# Minibinder interface changes against a VapC family toxin

The target was a type II toxin-antitoxin system VapC family toxin from Microbacteriaceae.

Target sequence: MARIVVDTSALTSILLGEPDAEQFEKALAESSGDALISAANLLEAMMVIESRNPATGIQDLRDVMSVFGIGVETVTSDIAELSFYAWKRFGRGRHPAALNFGDCFAYALSKQLNAPLLFKGKDFNQTDVASVLN

Starting binder sequence: SLFIDFIRAFRKAEKNGNDDVDKEELKELFEELMEESSEAIKKALKAYIRRFLDRNKDGPNGPDFASLLSDLGDDDAFRAFFDAD

Computed backbone of the complex, before any changes:
Amino acid sequence: MARIVVDTSALTSILLGEPDAEQFEKALAESSGDALISAANLLEAMMVIESRNPATGIQDLRDVMSVFGIGVETVTSDIAELSFYAWKRFGRGRHPAALNFGDCFAYALSKQLNAPLLFKGKDFNQTDVASVLN
Amino acid sequence: SLFIDFIRAFRKAEKNGNDDVDKEELKELFEELMEESSEAIKKALKAYIRRFLDRNKDGPNGPDFASLLSDLGDDDAFRAFFDAD
């Protein structure tokens, strides 16, 4: 498996030791350093992890990103436009997929790169993004 | 998860330089990871460890790191590193 996009939920699952962590670890390892996360989703992950583990969480996050070679994509104006269309079509209060603010960036990057998205559970199942784990 | 536990233990062992207890924990986690992890995860971990050792080869533990770097690609060499005092 080559290029993938990483949602915040996949990264936080690894860092918080959730039951699904090994699935995400395997998928990231199999991407062979060709995984990308939006800068917006990186910030979201950082905020979650700092809140849950202020002592070591951010260093853990940086190390995990280094192990798997997760790259960070800047948020461009094109991504902002795609994120808006994601919200308009699949957003909370507008569609059963109920994408929140962070989800829209993960969706947009996945669509822009035509790359499957790595996410926890059912968060994007009612959208048209390709899933890494199905 | 076992993966993140290993990363934390590895960083702690390097930071403290205090060897016997931290190295034993690291050895146990490493053995479990090599037994239970996919080949892709093992490969990613070895590459990460190799990069870390290369970045730190000029530090206080440099000669040990240089020796381990020369043995990278051999699981037994990794195990021997964690057994050495």

All structures and effects on binding were computational predictions, not measurements.

## Binder helices 1 and 3

With F3L, binding was predicted to improve. F3, in the binder's first helix, had rested against target E25, V67 and F68. Leucine kept E25 and F68 but gave up V67, while binder I7 gained a contact with target V64. The smaller hydrophobic side chain may have let the helix settle more closely. This mutant became the baseline.

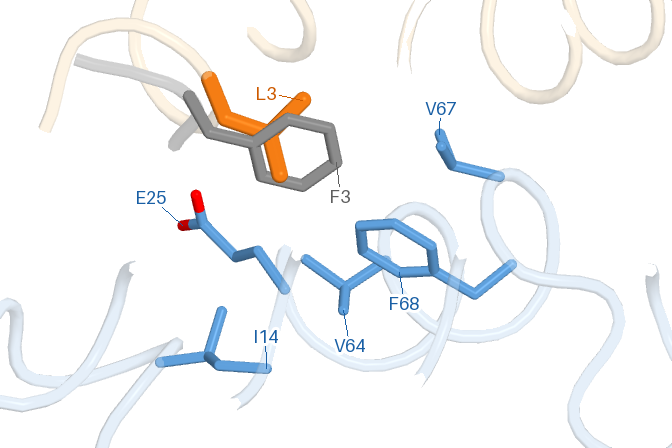
F3L beside target I14, E25, V64, V67 and F68, with the old side chain in gray, the new one in orange and target residues in blue. The close-ups each come from a single predicted structure, whose polar contacts are dashed; a bond that most other predictions lack is treated as absent in the text.

Swapping in A44Y+Y48F gave a far weaker binder in the model. In helix 3, A44 had only grazed target V67 and F68, and Y48 had lain against target S66 and V67. The mutant could not be placed reliably on the target. Crowding by the new tyrosine was plausible, but could not be separated from the loss of the hydroxyl at position 48.

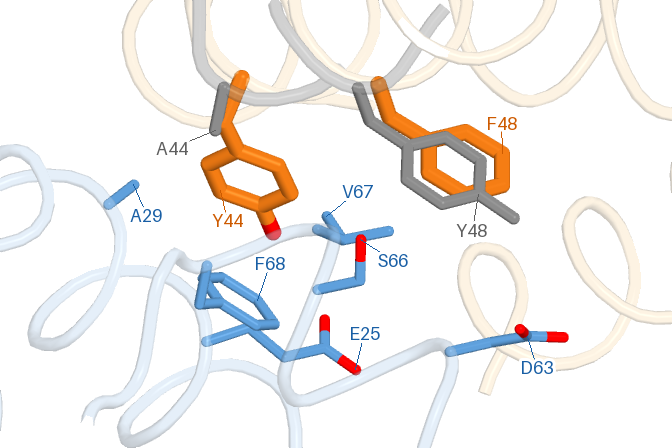
A44Y+Y48F with target E25, A29, D63, S66, V67 and F68.

R11Y made the binder a looser predicted partner. R11, in helix 1, had touched target Q59 and formed salt bridges with target D60 and D63. Uncharged tyrosine kept only Q59, and contacts from binder I7 to target V64 and binder A40 to target E30 also disappeared. The acidic pair apparently favored a positive charge.

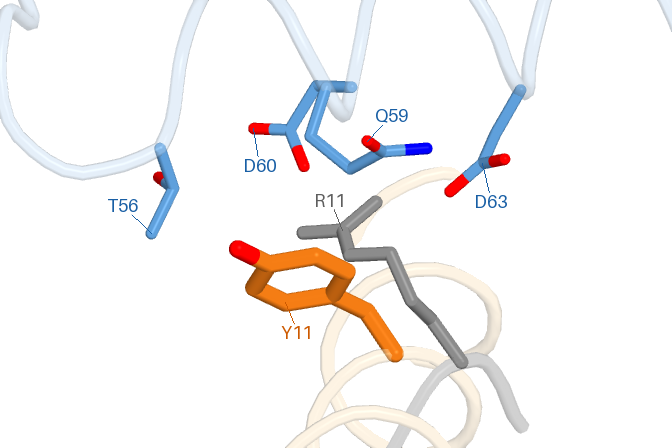
R11Y with target T56, Q59, D60 and D63.

With I7H, predicted binding was severely compromised. Binder I7 had sat against target D63, V64 and V67, whereas the mutant had no dependable bound arrangement. A polar ring was probably a poor match for the two valines.

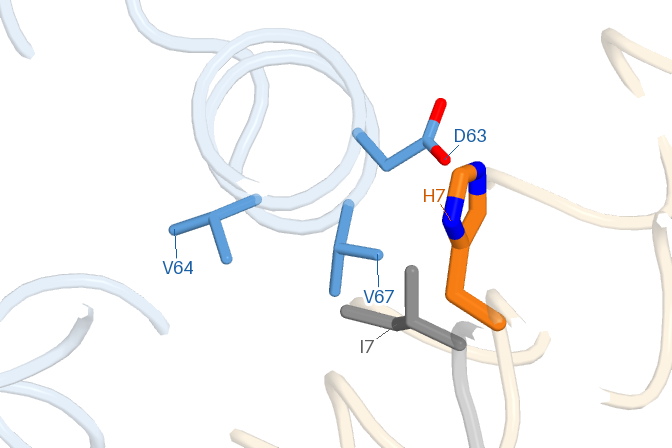
I7H, laid onto the earlier design's pose, with target D63, V64 and V67.

Introducing A47D left computed binding about level with the baseline. Neither alanine nor aspartate at this helix 3 position touched the target consistently, which probably explained why the added charge was tolerated. The baseline kept alanine.

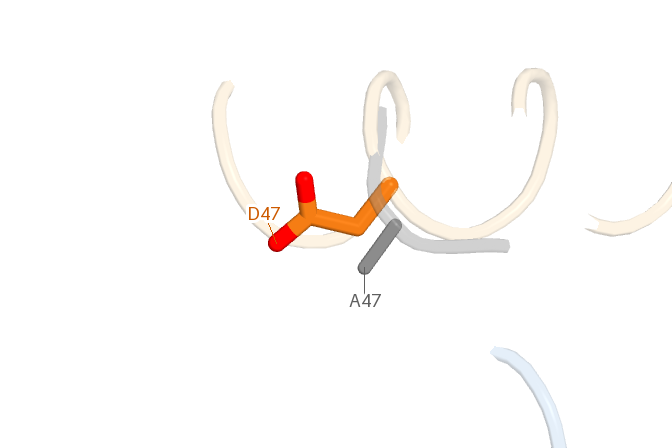
A47D, with no target residue close enough to be drawn.

The target was predicted to hold the R11N mutant more loosely. Asparagine made a hydrogen bond to target D63, but lost the Q59 contact and both of arginine's salt bridges. As with tyrosine, a neutral side chain seemed unable to replace the charge.

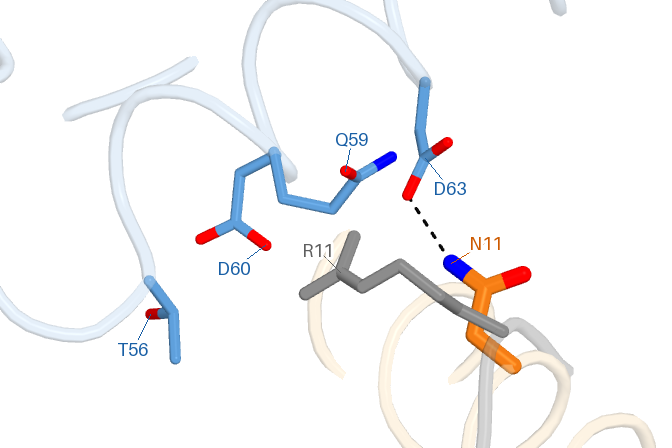
R11N with target T56, Q59, D60 and D63.

With I7L, modelled binding improved. Leucine met the same target residues as isoleucine, D63, V64 and V67, and binder A40 lost its contact with target E30, so the contacts did not explain the gain. Leucine's different branching or greater preference for helices may have helped. I7L joined F3L in the baseline.

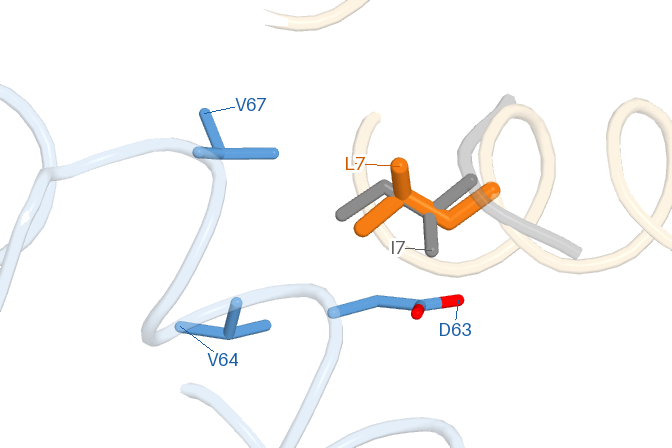
I7L with target D63, V64 and V67.

## Light contacts and the acidic patch

Swapping in I4L+A44T produced a mutant expected to bind much like the baseline. In helix 1, I4 had brushed target I14, L15, D60 and V64, while leucine made firmer contact with L15 and D60. Threonine similarly firmed up the contact of position 44 with target V67 and F68, and binder S1 gained a hydrogen bond to target E25. These additions brought no clear net benefit, and neither change was kept.

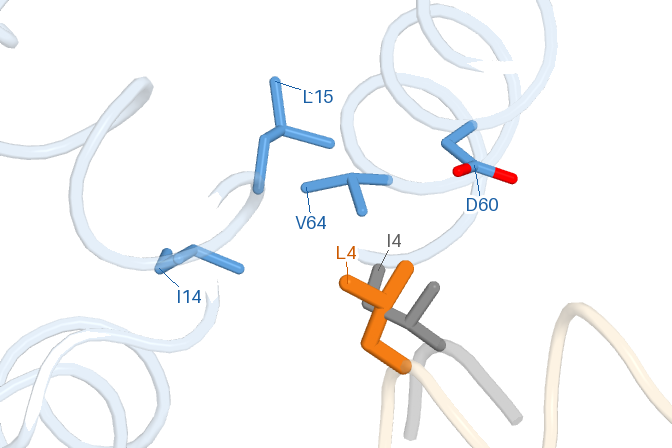
I4L with target I14, L15, D60 and V64.

I41V left the binder an essentially unchanged partner in the prediction. Near the start of helix 3, isoleucine had leaned on target E25 and K26; valine kept E25 and traded K26 for A29. Either branched hydrophobic residue seemed adequate, and isoleucine stayed.

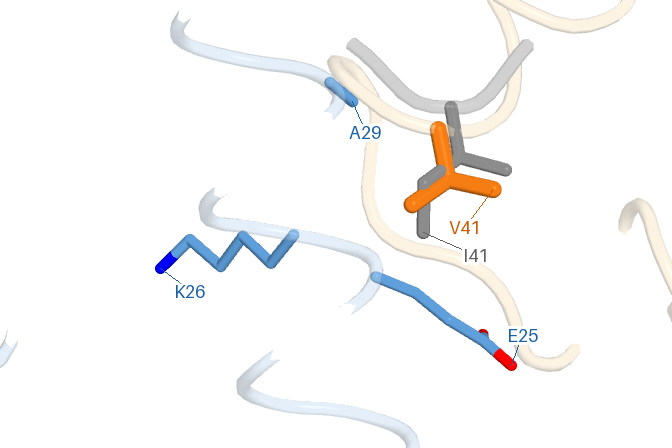
I41V with target E25, K26 and A29.

With S1Y+R11T, predicted binding fell sharply. S1, at the binder's N-terminus, had been in marginal contact with target I14 and E25, while R11 had touched target Q59 and D63 and paired with both aspartates. No trustworthy complex emerged for the mutant. Losing arginine was a likely contributor, given the earlier changes there, but the terminal tyrosine could also have mattered.

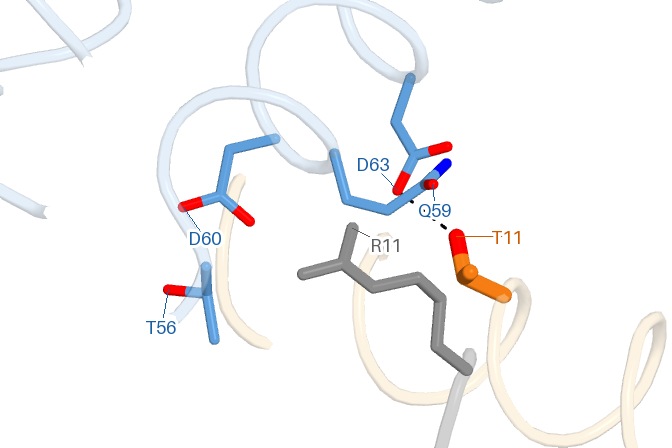
R11T with target T56, Q59, D60 and D63.

Substituting A40S gave about the same modelled binding. Both residues, at the start of helix 3, touched target A29, and the hydroxyl added no hydrogen bond to the target. Either small side chain appeared to fit, and the baseline retained alanine.

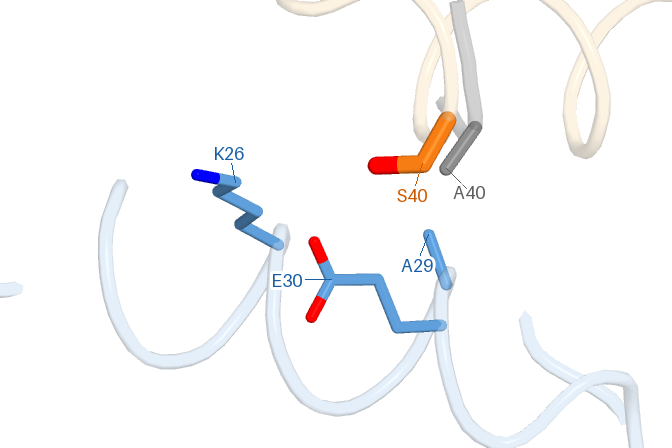
A40S with target K26, A29 and E30.

R11E made the binder a much looser computed partner. Glutamate still reached target Q59, but it removed the salt bridges to D60 and D63 and put a negative charge close to D63. Repulsion probably explained why it fared worse than tyrosine or asparagine.

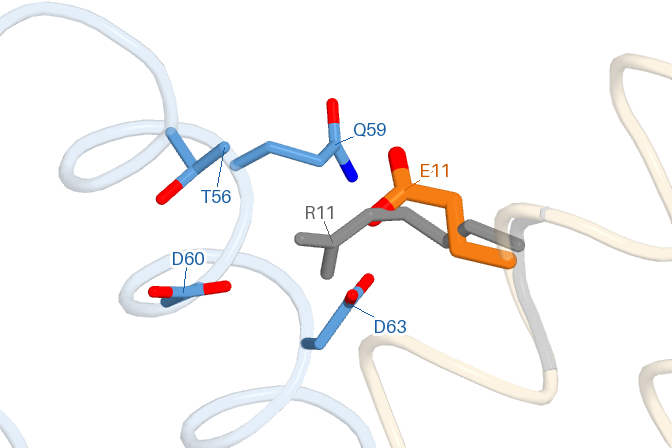
R11E with target T56, Q59, D60 and D63.

## Around target S66, V67 and F68

With the reversion L3F, binding was predicted to weaken. Phenylalanine regained target V67 while keeping E25 and F68. The extra contact again failed to help, suggesting that fit mattered more than bulk at binder position 3.

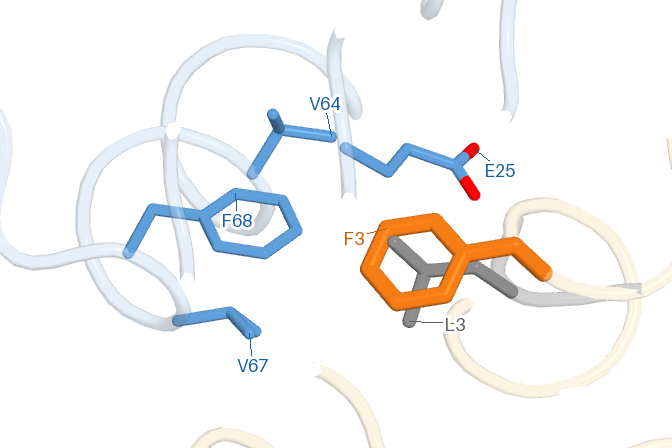
L3F with target E25, V64, V67 and F68.

Swapping in Y48W+F78H yielded a stronger predicted binder. Tryptophan preserved tyrosine's contacts with target S66 and V67 and added a hydrogen bond to S66. Binder R11 also came to rest against target D60, and binder S38 against target K26. Position 78, in helix 5, had no persistent target contact before or after. Tryptophan was therefore the likelier source of the gain, although neither change was tested alone. Both entered the baseline.

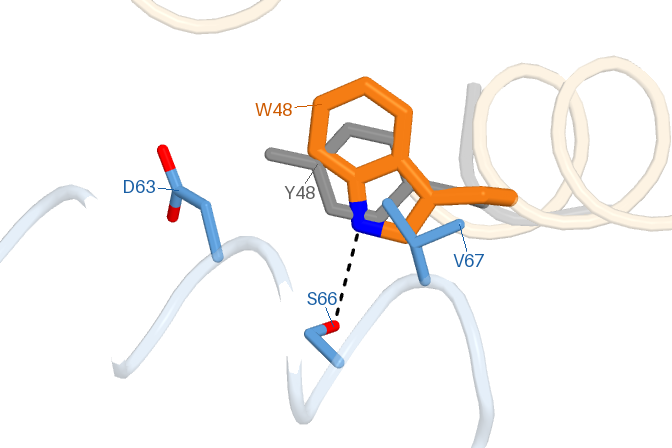
Y48W with target D63, S66 and V67.

The R51Y mutant was predicted to be a looser partner for the target. R51, in helix 3, had donated a hydrogen bond to the backbone of target S66. Tyrosine found no lasting contact, and binder R11 lay less closely against target D60. Arginine's long, flexible side chain was probably better able to reach the backbone.

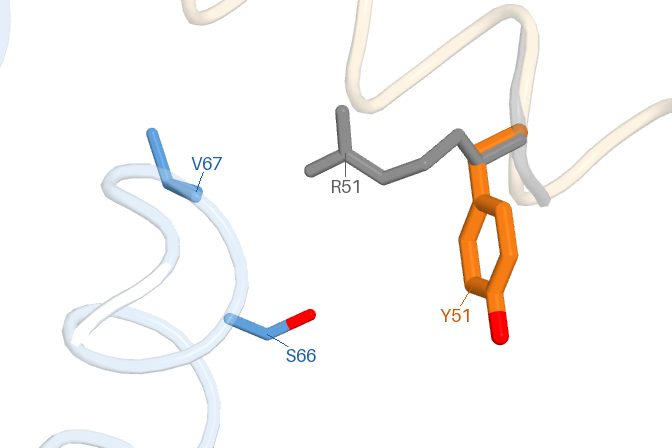
R51Y with target S66 and V67.

## Around target E22, E25 and K26

With S37R, computed binding was compromised. S37, in the loop before helix 3, had scarcely reached target E22. Arginine lay against E22 and formed salt bridges with E22 and E25, while binder R11 lost some contact with target D60. The contacts did not readily explain the decline; exposed salt bridges may have been worth less than a serine suited to this loop.

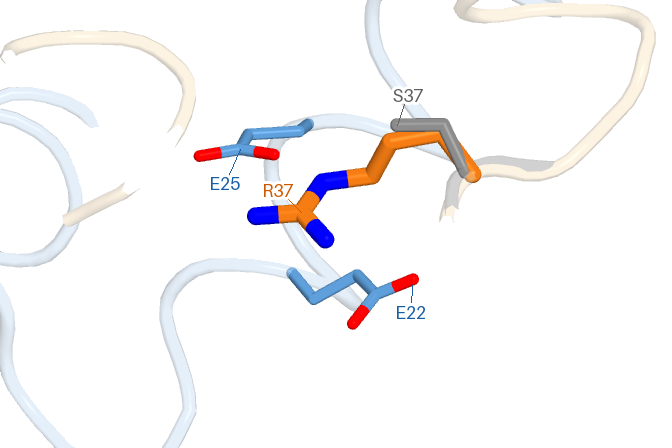
S37R with target E22 and E25.

Introducing I41P gave a weaker binder in the model. Proline kept target K26 and gained A29 but lost E25, which both isoleucine and valine had touched. Binder S38 lost target K26, while binder I4 gained target D60. The rigid ring may have altered the start of helix 3.

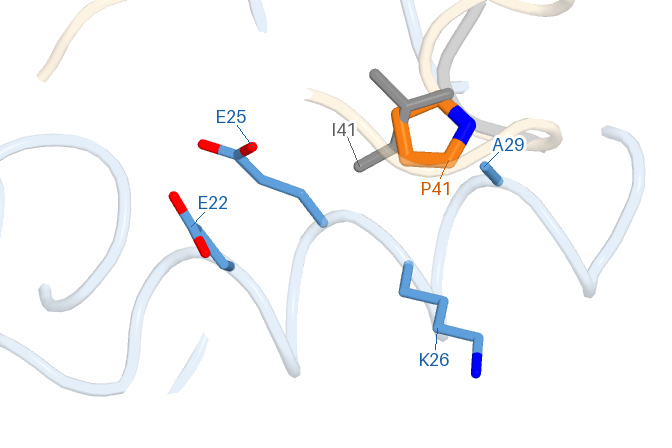
I41P with target E22, E25, K26 and A29.

L3G left the target with a far looser predicted partner. Glycine made no sustained contact where leucine had met target E25 and F68. Binder I4 gained target D60, but binder L7, R11 and L45 lost packing against target V64, D60 and V67, respectively. Removing the side chain, and perhaps loosening helix 1, seemed to unsettle the wider interface.

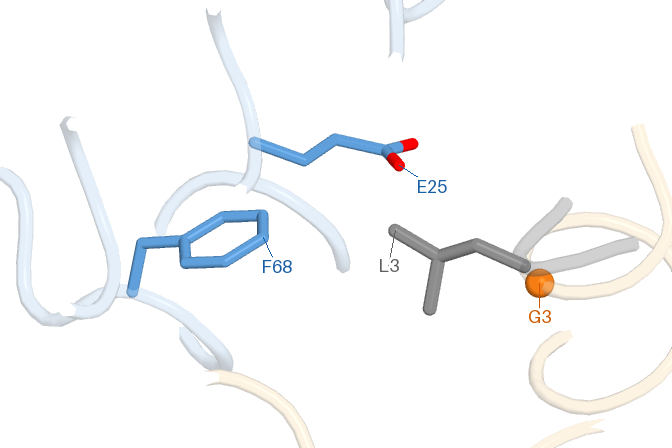
L3G with target E25 and F68.

## The resulting interface

The best design carried F3L+I7L+Y48W+F78H. It was predicted to bind far better than the starting binder, with a confidently modelled interface.

Final binder sequence: SLLIDFLRAFRKAEKNGNDDVDKEELKELFEELMEESSEAIKKALKAWIRRFLDRNKDGPNGPDFASLLSDLGDDDAHRAFFDAD

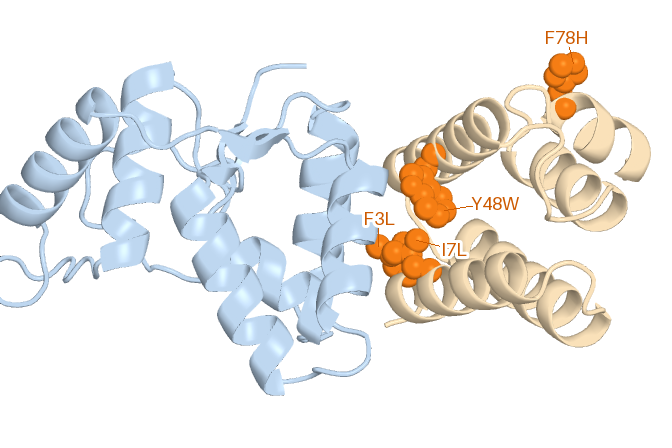
The final complex, with the target in pale blue, the binder in pale orange and side chains that differ from the start as orange spheres.

The predictions favored medium-sized aliphatic side chains against the target's V64, V67 and F68 patch. Leucine was preferred to phenylalanine or glycine at binder position 3, and to isoleucine or histidine at position 7. Binder A44 and L45 completed this contact, and position 41 accepted isoleucine or valine beside target E25.

At target D60 and D63, the predictions favored positive charge, with arginine outperforming every replacement at binder position 11. Binder R8 also paired with D60 and hydrogen-bonded to target T56, but was never varied. Near target S66, the preferred design had R51 reaching the backbone and W48 supplying both an aromatic surface and a hydrogen bond, although tryptophan was tested only alongside F78H.

The changes most clearly to avoid, by these predictions, were glycine at position 3, histidine at 7, glutamate at 11, and the pairs A44Y+Y48F and S1Y+R11T. Neutral residues at 11, arginine at 37, proline at 41 and tyrosine at 51 were also disfavored, so added contacts or salt bridges alone did not ensure tighter predicted binding.